# Reading an interface: a nanobody against a WD40 repeat domain

Our target was a WD40 repeat domain-containing protein from Nonomuraea, and the sequence used may be just one domain of it.

Target: MRVAKVPGQNSFMVASVALAADGRTVLAGYERGSVLVWDLSRGEQLATLPGHSSWIGGVALSDDGRVAVTISRGSGYVWNLADRRSPVRVGAIPRAGVDGEGLDLSADGRTAMIGGQLWNLSNPARPTLVNPVAKEVDGVSLSSDGQVALTTDGAGSATLWRIADPARPVKVAEVAGVGELDLDYLTMYDVKESPGSQATTRCRQ

The site combined strands and loops near the target's N-terminus with others further along the chain. Facing it was a 115-residue nanobody.

Starting nanobody: EVQLVESGGGLVQAGESLRLSCAASGSISGALLIGWYRQPPGKQREGVAAIIVGVILYYAESVKGRFAISKANAKNTVYLQMNSLRPEDTAVYYCKVQLRNRNYWGQGTQVTVSS

Co-folded model of the target and the binder:
């Protein structure tokens, strides 16, 4: 078992972790703003993502590990990790994390939920706020194709949204008592239970 | 939601040991991050120990060689073994678990080490 080292950190703790679907690329975000890139298959630290100066509230990766989003309160960045040893910061997301907690990214890296806000990252150099889907959320999840979202609030309820047309999010269902839910399982079943909905859902692994 | 409940804290003498437990209400076997944090009196919260993606261990320099993090997946429980305790280890200790993109925190357990 390997002991991780984060360059330039004093008395720090890992705050957020993401693992790409390929099982290889890991991001680890730290309390003082460092984000470390790992190749898990080689056990190798590859790079550090600079620019955040405070607590990392979330990190996310596309399935292939080539697109990353990192957020701290008030700031967010989009990264190109095609060369994971030489990450490139390609875009910025102003006011990231100020309206709620949570970060999730679609499998292709083109859609993000940040708090209750839906962002288009098709041009990662110019992230675009598409719609504020919900307020006062403490968690979010996206389906792999970016067409369905789940938001949770601090009262223990969850809301399922169809966001296939991101300009027109549609509330599909509300679920109480979600403390035991498997997010991949819930997404699949909640979409199937929606009256009149034809939403497409991908089962997450 | 997963609930985390810490236990095992208390008042001890310097040099003694404690084992903290953190019981989870659901499975933690797939957690991306499992960690222990502490908040000393009048200070900001600081990291103590973590397991990253089930295989990478992290320890704060002040606790290396004295503390050990572990988990028992069958019991959905995370442990922190604290040996050779010092008065500066006095703090409220919190466990944290990240399942995919969701973070869960316990409410904390007090550890007080008298000189």
């Amino acid at each position: 078992m390997r002991v991780a080292k984060v360059p330039g950190q004093n008395s720090f703790m890992v705050a957020s972790v993401a693992l790409a679907a390929d099982g290889r690329t890991v991001l680890a975000g730290y309390e003082r703003g460092s984000v470390l890139v790992w190749d898990l298959s080689r056990g190798e630290q590859l790079a550090t993502l600079p620019g955040h100066s405070s607590w990392i509230g979330g990190v996310a990766l596309s399935d292939d590990g080539r697109v990353a989003v990192t957020i701290s309160r008030g700031s967010g960045y989009v990264w190109n990790l095609a060369d994971r040893r030489s990450p490139v910061r390609v875009g910025a997301i102003p006011r990231a994390g100020v309206d709620g907690e949570g970060l999730d990214l679609s499998a292709d890296g083109r859609t993000a939920m940040i708090g209750g806000q839906l962002w288009n990252l098709s041009n990662p150099a110019r992230p675009t706020l598409v719609n504020p889907v919900a307020k006062e959320v403490d968690g979010v999840s996206l389906s792999s194709d970016g067409q369905v979202a789940l938001t949770t609030d601090g009262a223990g309820s969850a809301t399922l949204w169809r966001i296939a047309d991101p300009a027109r999010p549609v509330k599909v269902a509300e679920v109480a008592g979600v403390g035991e839910l498997d997010l991949d399982y819930l997404t699949m079943y909640d979409v199937k239970e929606s009256p009149g909905s034809q939403a497409t859902t991908r089962c997450r692994q | 939601e997963v609930q985390l409940v810490e236990s095992g804290g208390g008042l001890v003498q310097a040099g003694e040991s404690l084992r903290l437990s953190c019981a989870a209400s659901g499975s933690i076997s797939g957690a991306l991050l499992i960690g222990w944090y502490r908040q000393p009196p009048g200070k900001q919260r600081e990291g103590v120990a973590a397991i990253i993606v089930g295989v990478i261990l992290y320890y704060a320099e002040s606790v290396k060689g004295r503390f050990a993090i572990s988990k028992a997946n069958a019991k959905n429980t995370v442990y922190l073994q604290m040996n050779s305790l010092r008065p500066e280890d006095t703090a409220v200790y919190y466990c944290k678990v990240q399942l995919r993109n969701r973070n869960y925190w316990g409410q904390g357990t007090q550890v007080t080490v008298s000189s």

Numbering runs sequentially along each chain, with no antibody scheme. All structures and binding effects here are computed rather than measured, and may be mistaken. Every change was made in the nanobody, and each mutant was compared with the best design so far, which we'll call the reference.

## 1. Val53→Glu

We began in CDR2, where Val53 rested against the target's Val26 and Leu40. The mutant was a far poorer predicted binder and could not be placed on the target with confidence. Most likely, this greasy patch offered nothing to repay the cost of burying a charge.

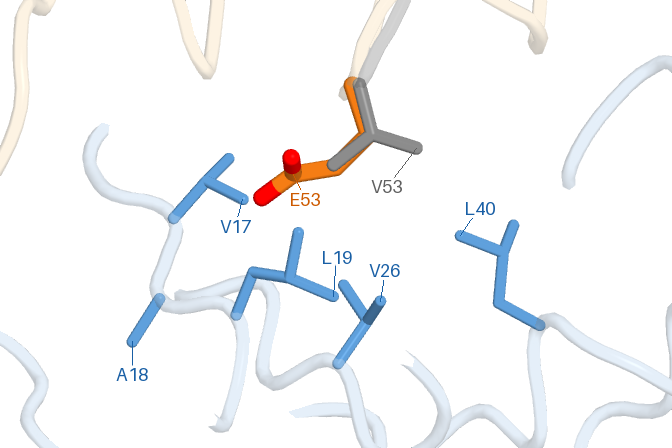
Val53→Glu laid onto the earlier pose, with the old side chain gray, the new one orange, and target residues including Val26 and Leu40 blue. Throughout, dashed lines are the polar contacts of just the one model drawn; the description keeps to bonds found in a majority of the models.

## 2. Ile34→Val + Gly54→Asn

Ile34, in CDR1, had no lasting contact with the target, and Gly54, in CDR2, only grazed its Met1. Together the changes gave a better predicted binder, which became the reference.

Neither new side chain added a contact, but the nanobody's Val55 gained a backbone hydrogen bond with target Arg2. Perhaps the loop settled more favorably, though we cannot say which change was responsible.

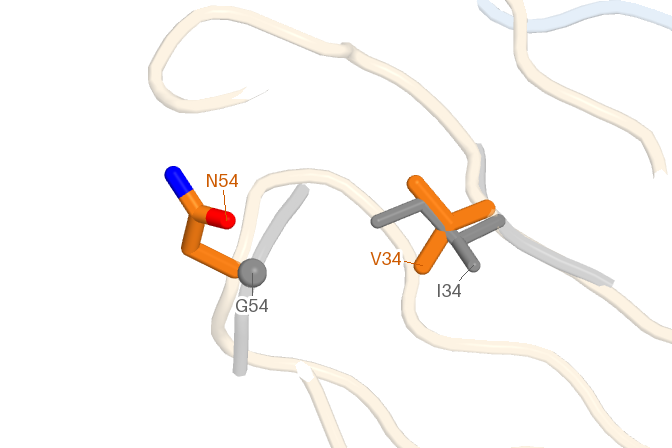
Ile34→Val + Gly54→Asn, with no target residue close enough to draw.

## 3. Leu57→Ile

Leu57, also in CDR2, lay against target Met1 and shared a backbone hydrogen bond with Arg2. With isoleucine, predicted binding was about the same, so leucine stayed. Ile57 merely brushed target Arg2, Val3 and Ala4, suggesting that leucine's closer contacts had been worth little.

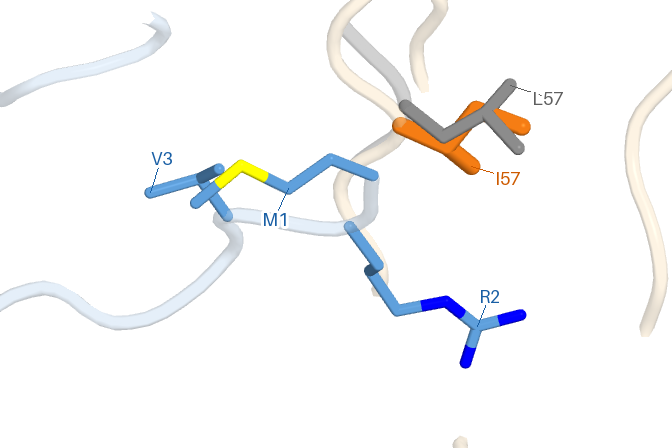
Leu57→Ile beside target Met1, Arg2 and Val3.

## 4. Arg102→Thr

Over in CDR3, Arg102 touched target Gly139 and hydrogen-bonded to Ser141 and Thr152. This mutant was a poorer predicted binder. Thr102 held no steady contact, presumably because it was too short to reach those hydroxyl groups.

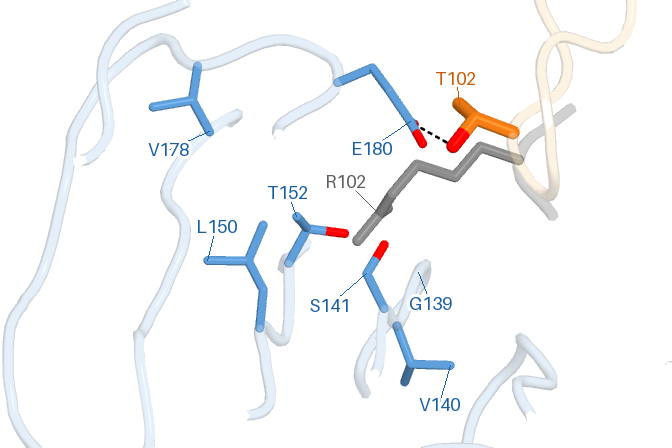
Arg102→Thr with target residues including Gly139, Ser141 and Thr152.

## 5. Tyr58→Phe

Tyr58, in CDR2, nestled among target Val6, Phe12 and Met13, and hydrogen-bonded to the backbone of Phe12. Removing its hydroxyl made neither a better nor a poorer predicted binder, and the reference kept tyrosine. The phenylalanine ring sat against target Ala4, Val6 and Tyr30. Either the hydrogen bond mattered little or the new packing made up for it.

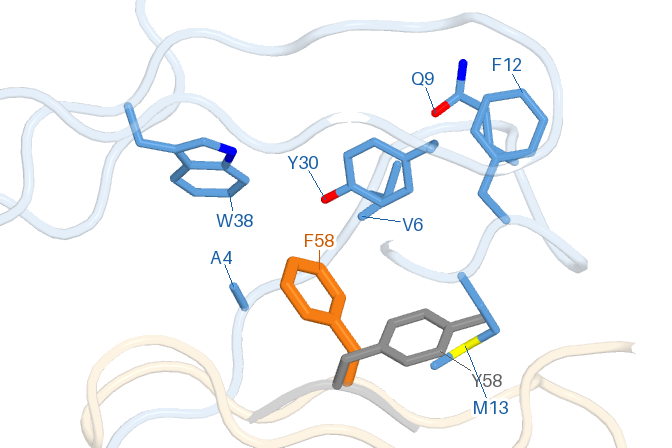
Tyr58→Phe among target residues including Ala4, Val6, Phe12, Met13 and Tyr30.

## 6. Lys96→Ile + Arg100→Ser

Both positions belong to CDR3. Lys96 hydrogen-bonded to the backbone of target Ala15, while Arg100 formed a salt bridge with Asp104. The result was a much poorer predicted binder, with no reliable placement on the target.

Isoleucine's side chain cannot donate a hydrogen bond, and serine cannot make a salt bridge. Either loss could have unseated the loop, and this mutant does not separate them.

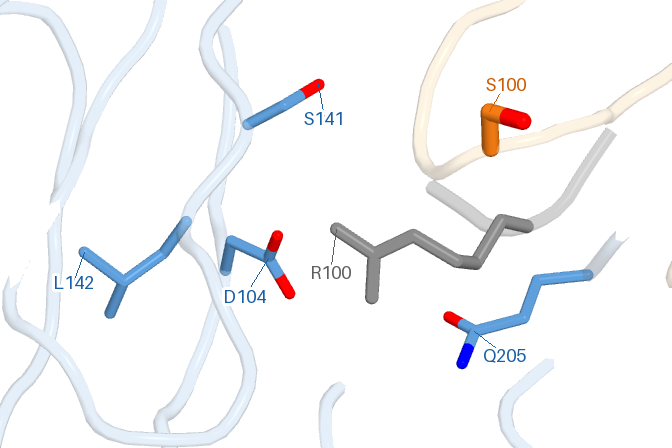
Arg100→Ser laid onto the earlier pose, near target Asp104, Ser141 and Leu142.

## 7. Leu57→Glu

We returned to Leu57, with its contact to target Met1 and its backbone bond to Arg2. Glutamate made a better predicted binder and was carried forward.

Yet Glu57 only skimmed target Val3 and Ala4. The nanobody's Ala50 and Tyr58 also lost touch with Met13, and Val55 lost its bond to Arg2. These contacts do not explain the gain. One possibility is that a negative charge suited a stretch of target carrying Arg2 and Lys5.

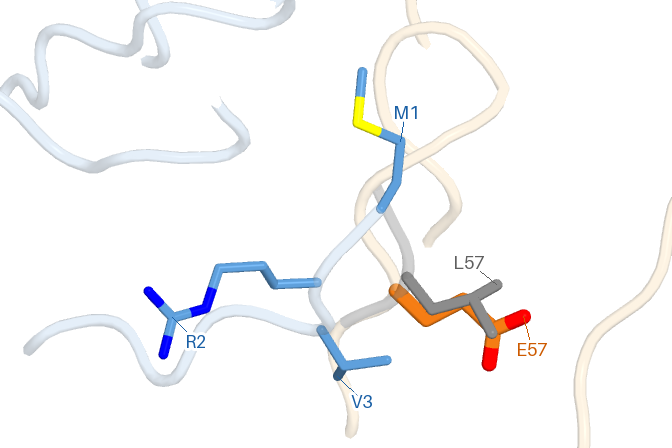
Leu57→Glu near target Met1, Arg2 and Val3.

## 8. Glu57→Lys

Next came a charge reversal at Glu57, which lightly touched target Val3 and Ala4. The lysine mutant was a poorer predicted binder, and Lys57 made only a glancing contact with Met1.

Notice the order at this position: glutamate ahead of lysine, and also of leucine, which isoleucine matched. That fits a preference for negative charge near the target's basic residues, although it remains an inference.

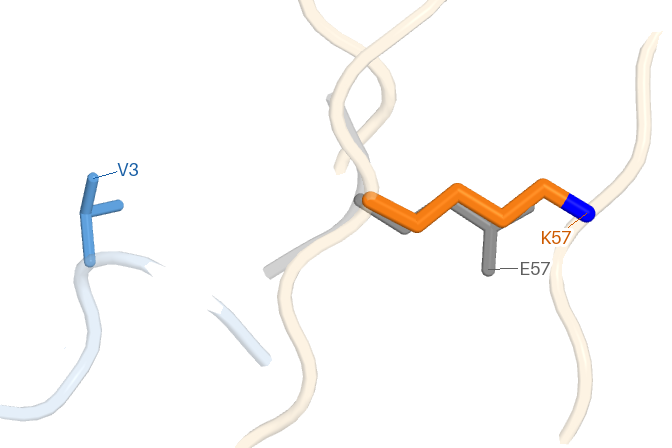
Glu57→Lys beside target Val3.

## 9. Tyr58→Glu

In the current reference, Tyr58 leaned on target Val6. Replacing it with glutamate produced a far better predicted binder, our new reference.

Glu58 lay against target Gly8 and Tyr30 and hydrogen-bonded to Tyr30. Elsewhere in the nanobody, Leu33 gained contact with target Val17, while Val55 met Val3 and formed a backbone hydrogen bond with Val6. In this design Glu57 also had a salt bridge to target Lys5 and backbone bonds to Val6 and Gly8.

Tyrosine and phenylalanine had performed alike earlier. A plausible reading is that exchanging a bulky ring for a flexible hydrogen-bond acceptor let CDR2 pair more closely with the target's N-terminal stretch.

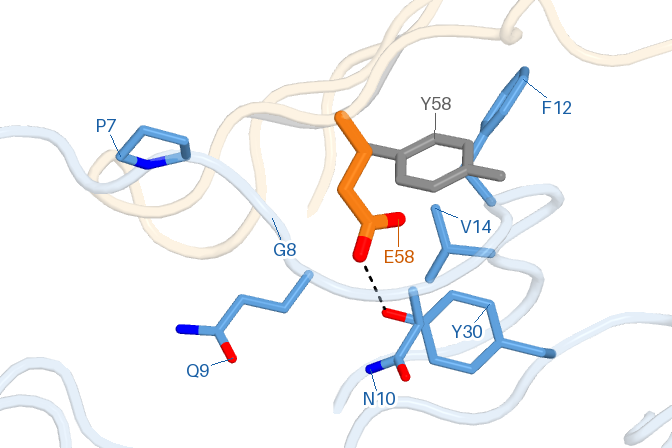
Tyr58→Glu with target residues including Gly8, Phe12 and Tyr30.

## 10. Arg102→Ser

Arg102 was now hydrogen-bonded to target Ser141. Serine here gave a poorer predicted binder.

Ser102 bonded to the backbone of target Leu181 instead. Its neighbor Asn101 traded a bond to the target's Leu103 backbone for one to Asp104, and Glu58 picked up target Met13. As with threonine, a short hydroxyl side chain seemed unable to replace arginine's reach toward Ser141.

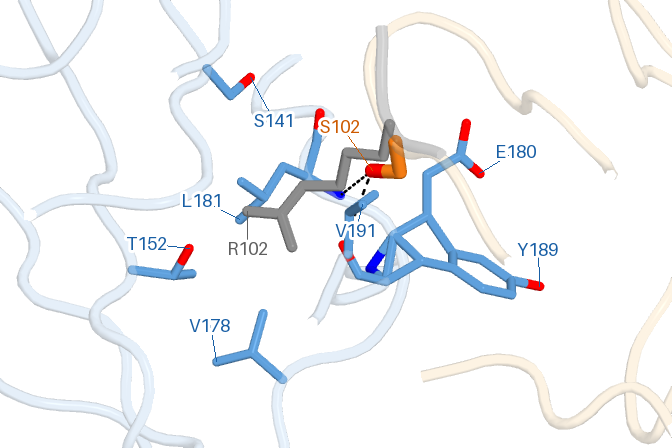
Arg102→Ser with target residues including Ser141, Thr152 and Leu181.

## 11. Leu32→Gly

Leu32, in CDR1, covered target Val17, Ala18 and Leu19. Without that side chain, the nanobody was a poorer predicted binder.

Gly32 scarcely reached Val17, and the pose shifted. New contacts appeared with target Val3, Met13 and Glu31, but the nanobody's Val55 and Glu57 lost their backbone bonds to Val6, and Glu57 no longer rested against Lys5. Leucine's hydrophobic bulk probably helped hold the whole nanobody in position.

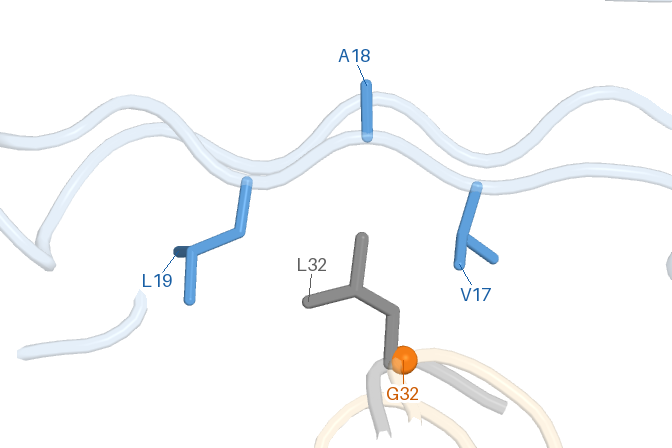
Leu32→Gly facing target Val17, Ala18 and Leu19.

## 12. Gln98→Ile

Gln98, in CDR3, both touched target Val17 and hydrogen-bonded to its backbone. The isoleucine mutant was a far poorer predicted binder.

Ile98 lay against target Ser16 with no such bond, and the nanobody's Asn101 lost its packing against Asp104. Although Val17 has a greasy side chain, its backbone is polar, and it apparently needed the partner that glutamine's amide supplied.

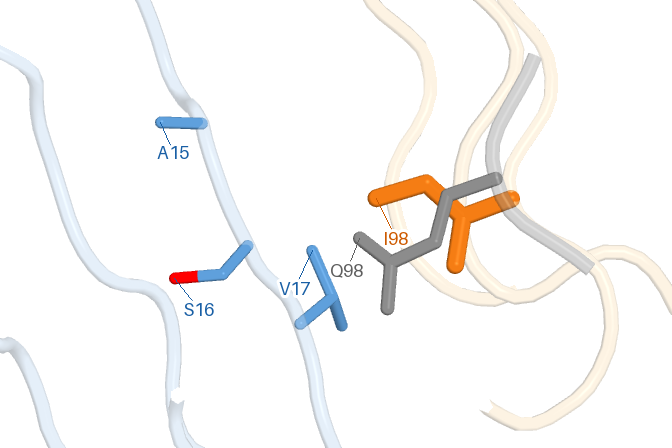
Gln98→Ile alongside target Ala15, Ser16 and Val17.

## 13. Val53→Ala

Val53 still sat against target Val26 and Leu40. Trimming it to alanine left predicted binding essentially unchanged, and valine was retained.

Ala53 kept only the Leu40 contact, while the nanobody's Ile56 also came against Leu40, perhaps compensating. Set beside the glutamate mutant, this suggests that staying nonpolar mattered more here than filling the space.

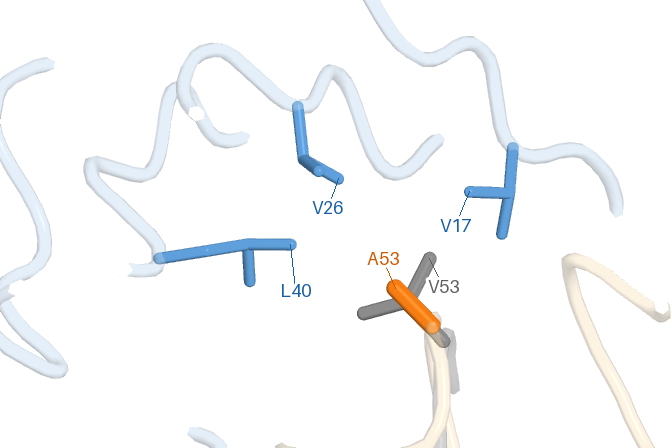
Val53→Ala near target Val17, Val26 and Leu40.

## 14. Ile52→Leu + Asn101→Arg

Ile52, in CDR2, touched target Val14 and Val17. Asn101, in CDR3, rested on target Asp104 and hydrogen-bonded to the backbones of Leu103 and Val140. The double mutant was a much poorer predicted binder.

Leu52 kept the same partners. Arg101 formed a salt bridge with Asp104 and touched Ser141, but gave up the backbone bonds. In addition, the nanobody's Leu33 lost target Val17, and Arg102 lost its bond to Ser141. Disruption of the CDR3 hydrogen bonds is a reasonable suspect, but neither change was tested alone.

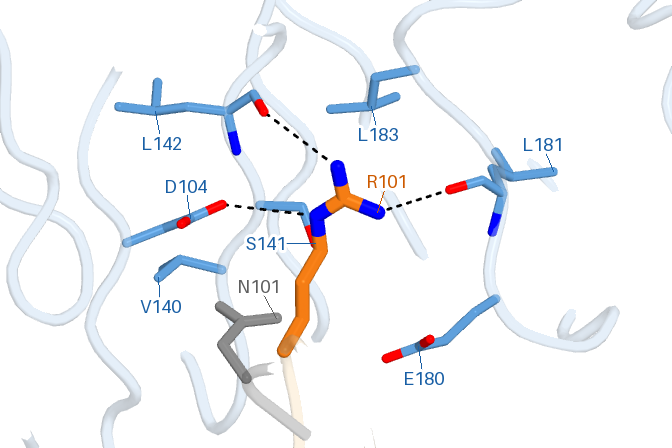
Asn101→Arg among target residues including Asp104, Val140 and Ser141.

## 15. Asn54→His

Asn54 made only a faint contact with target Lys5. Histidine in its place yielded a poorer predicted binder.

His54 had no stable partner. The nanobody's Ile56 gained target Leu40, but Val55 and Glu57 lost their backbone bonds to Val6, and Glu57 lost its bond to Gly8. Position 54 may therefore act through loop shape, since asparagine readily adopts turn conformations that bulkier residues favor less.

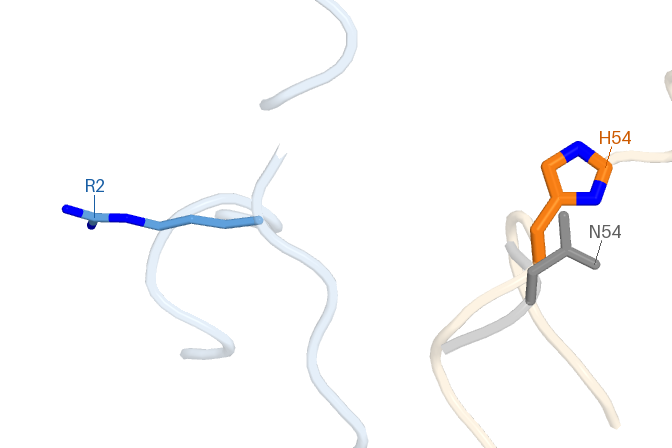
Asn54→His near target Arg2.

## 16. Ile52→His

This time Ile52, lying against target Val14 and Val17, was changed alone. The mutant was a poorer predicted binder.

His52 touched the same valines, but the nanobody's Leu33 slid off them onto Ala15, and Val55 lost target Val3. New contacts with target Met13 and Glu31 did not make up the difference. A flat, polar ring probably fitted this hydrophobic cluster less well.

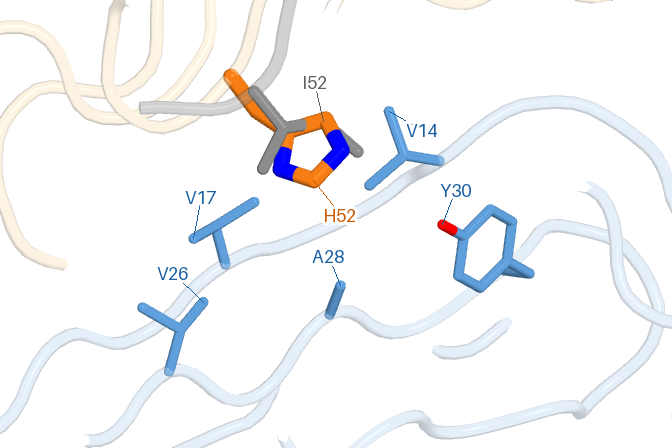
Ile52→His with target residues including Val14, Val17 and Val26.

## 17. Tyr59→Phe

Tyr59, in CDR2, had no persistent contact with the target. The mutant was about as good a predicted binder as the reference, which stayed in place. Phe59 did not engage the target either, so the hydroxyl seemed to contribute little.

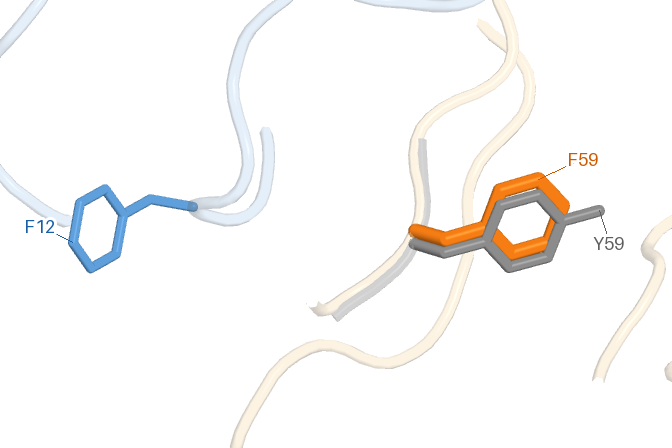
Tyr59→Phe near target Phe12.

## What this target wants

The best design came from mutant 9 and carried Ile34→Val + Gly54→Asn + Leu57→Glu + Tyr58→Glu. It was a far better predicted binder than the start, with a confidently modelled interface.

Final nanobody: EVQLVESGGGLVQAGESLRLSCAASGSISGALLVGWYRQPPGKQREGVAAIIVNVIEEYAESVKGRFAISKANAKNTVYLQMNSLRPEDTAVYYCKVQLRNRNYWGQGTQVTVSS

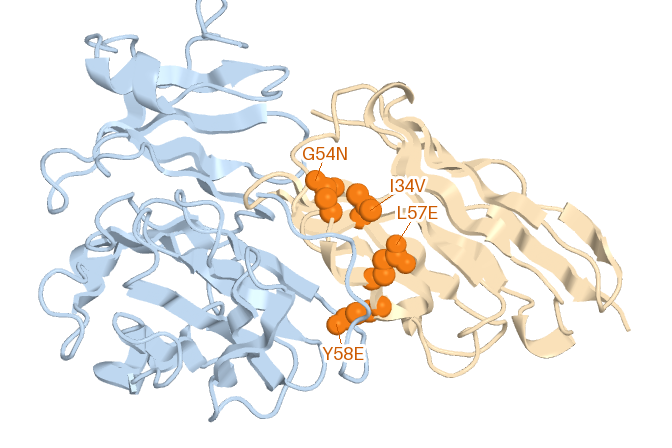
The whole final complex, with the target pale blue, the nanobody pale orange, and side chains that differ from the start as orange spheres.

The predictions favored hydrophobic side chains over the target's Val14, Val17 and Leu19, supplied by the nanobody's Leu32, Leu33 and Ile52. Position 53, facing target Val26 and Leu40, did best small and nonpolar.

Along the target's N-terminal stretch, they favored Glu57 near Lys5 and Glu58 bonded to Tyr30, with nanobody positions 55 and 57 pairing backbone to backbone. Asparagine at 54 appeared to suit that loop better than histidine.

In CDR3, they favored polar side chains: Gln98 for the target's Val17 backbone and long Arg102 for Ser141. Lys96, Arg100 and Asn101 also looked worth keeping, for the target's Ala15 backbone, Asp104, and the Leu103 and Val140 backbones respectively, though they were only changed in double mutants.

The changes to avoid, by these predictions, were an acid at 53, lysine at 57, glycine at 32, histidine at 52 or 54, a short side chain at 102, and a hydrophobic replacement for Gln98.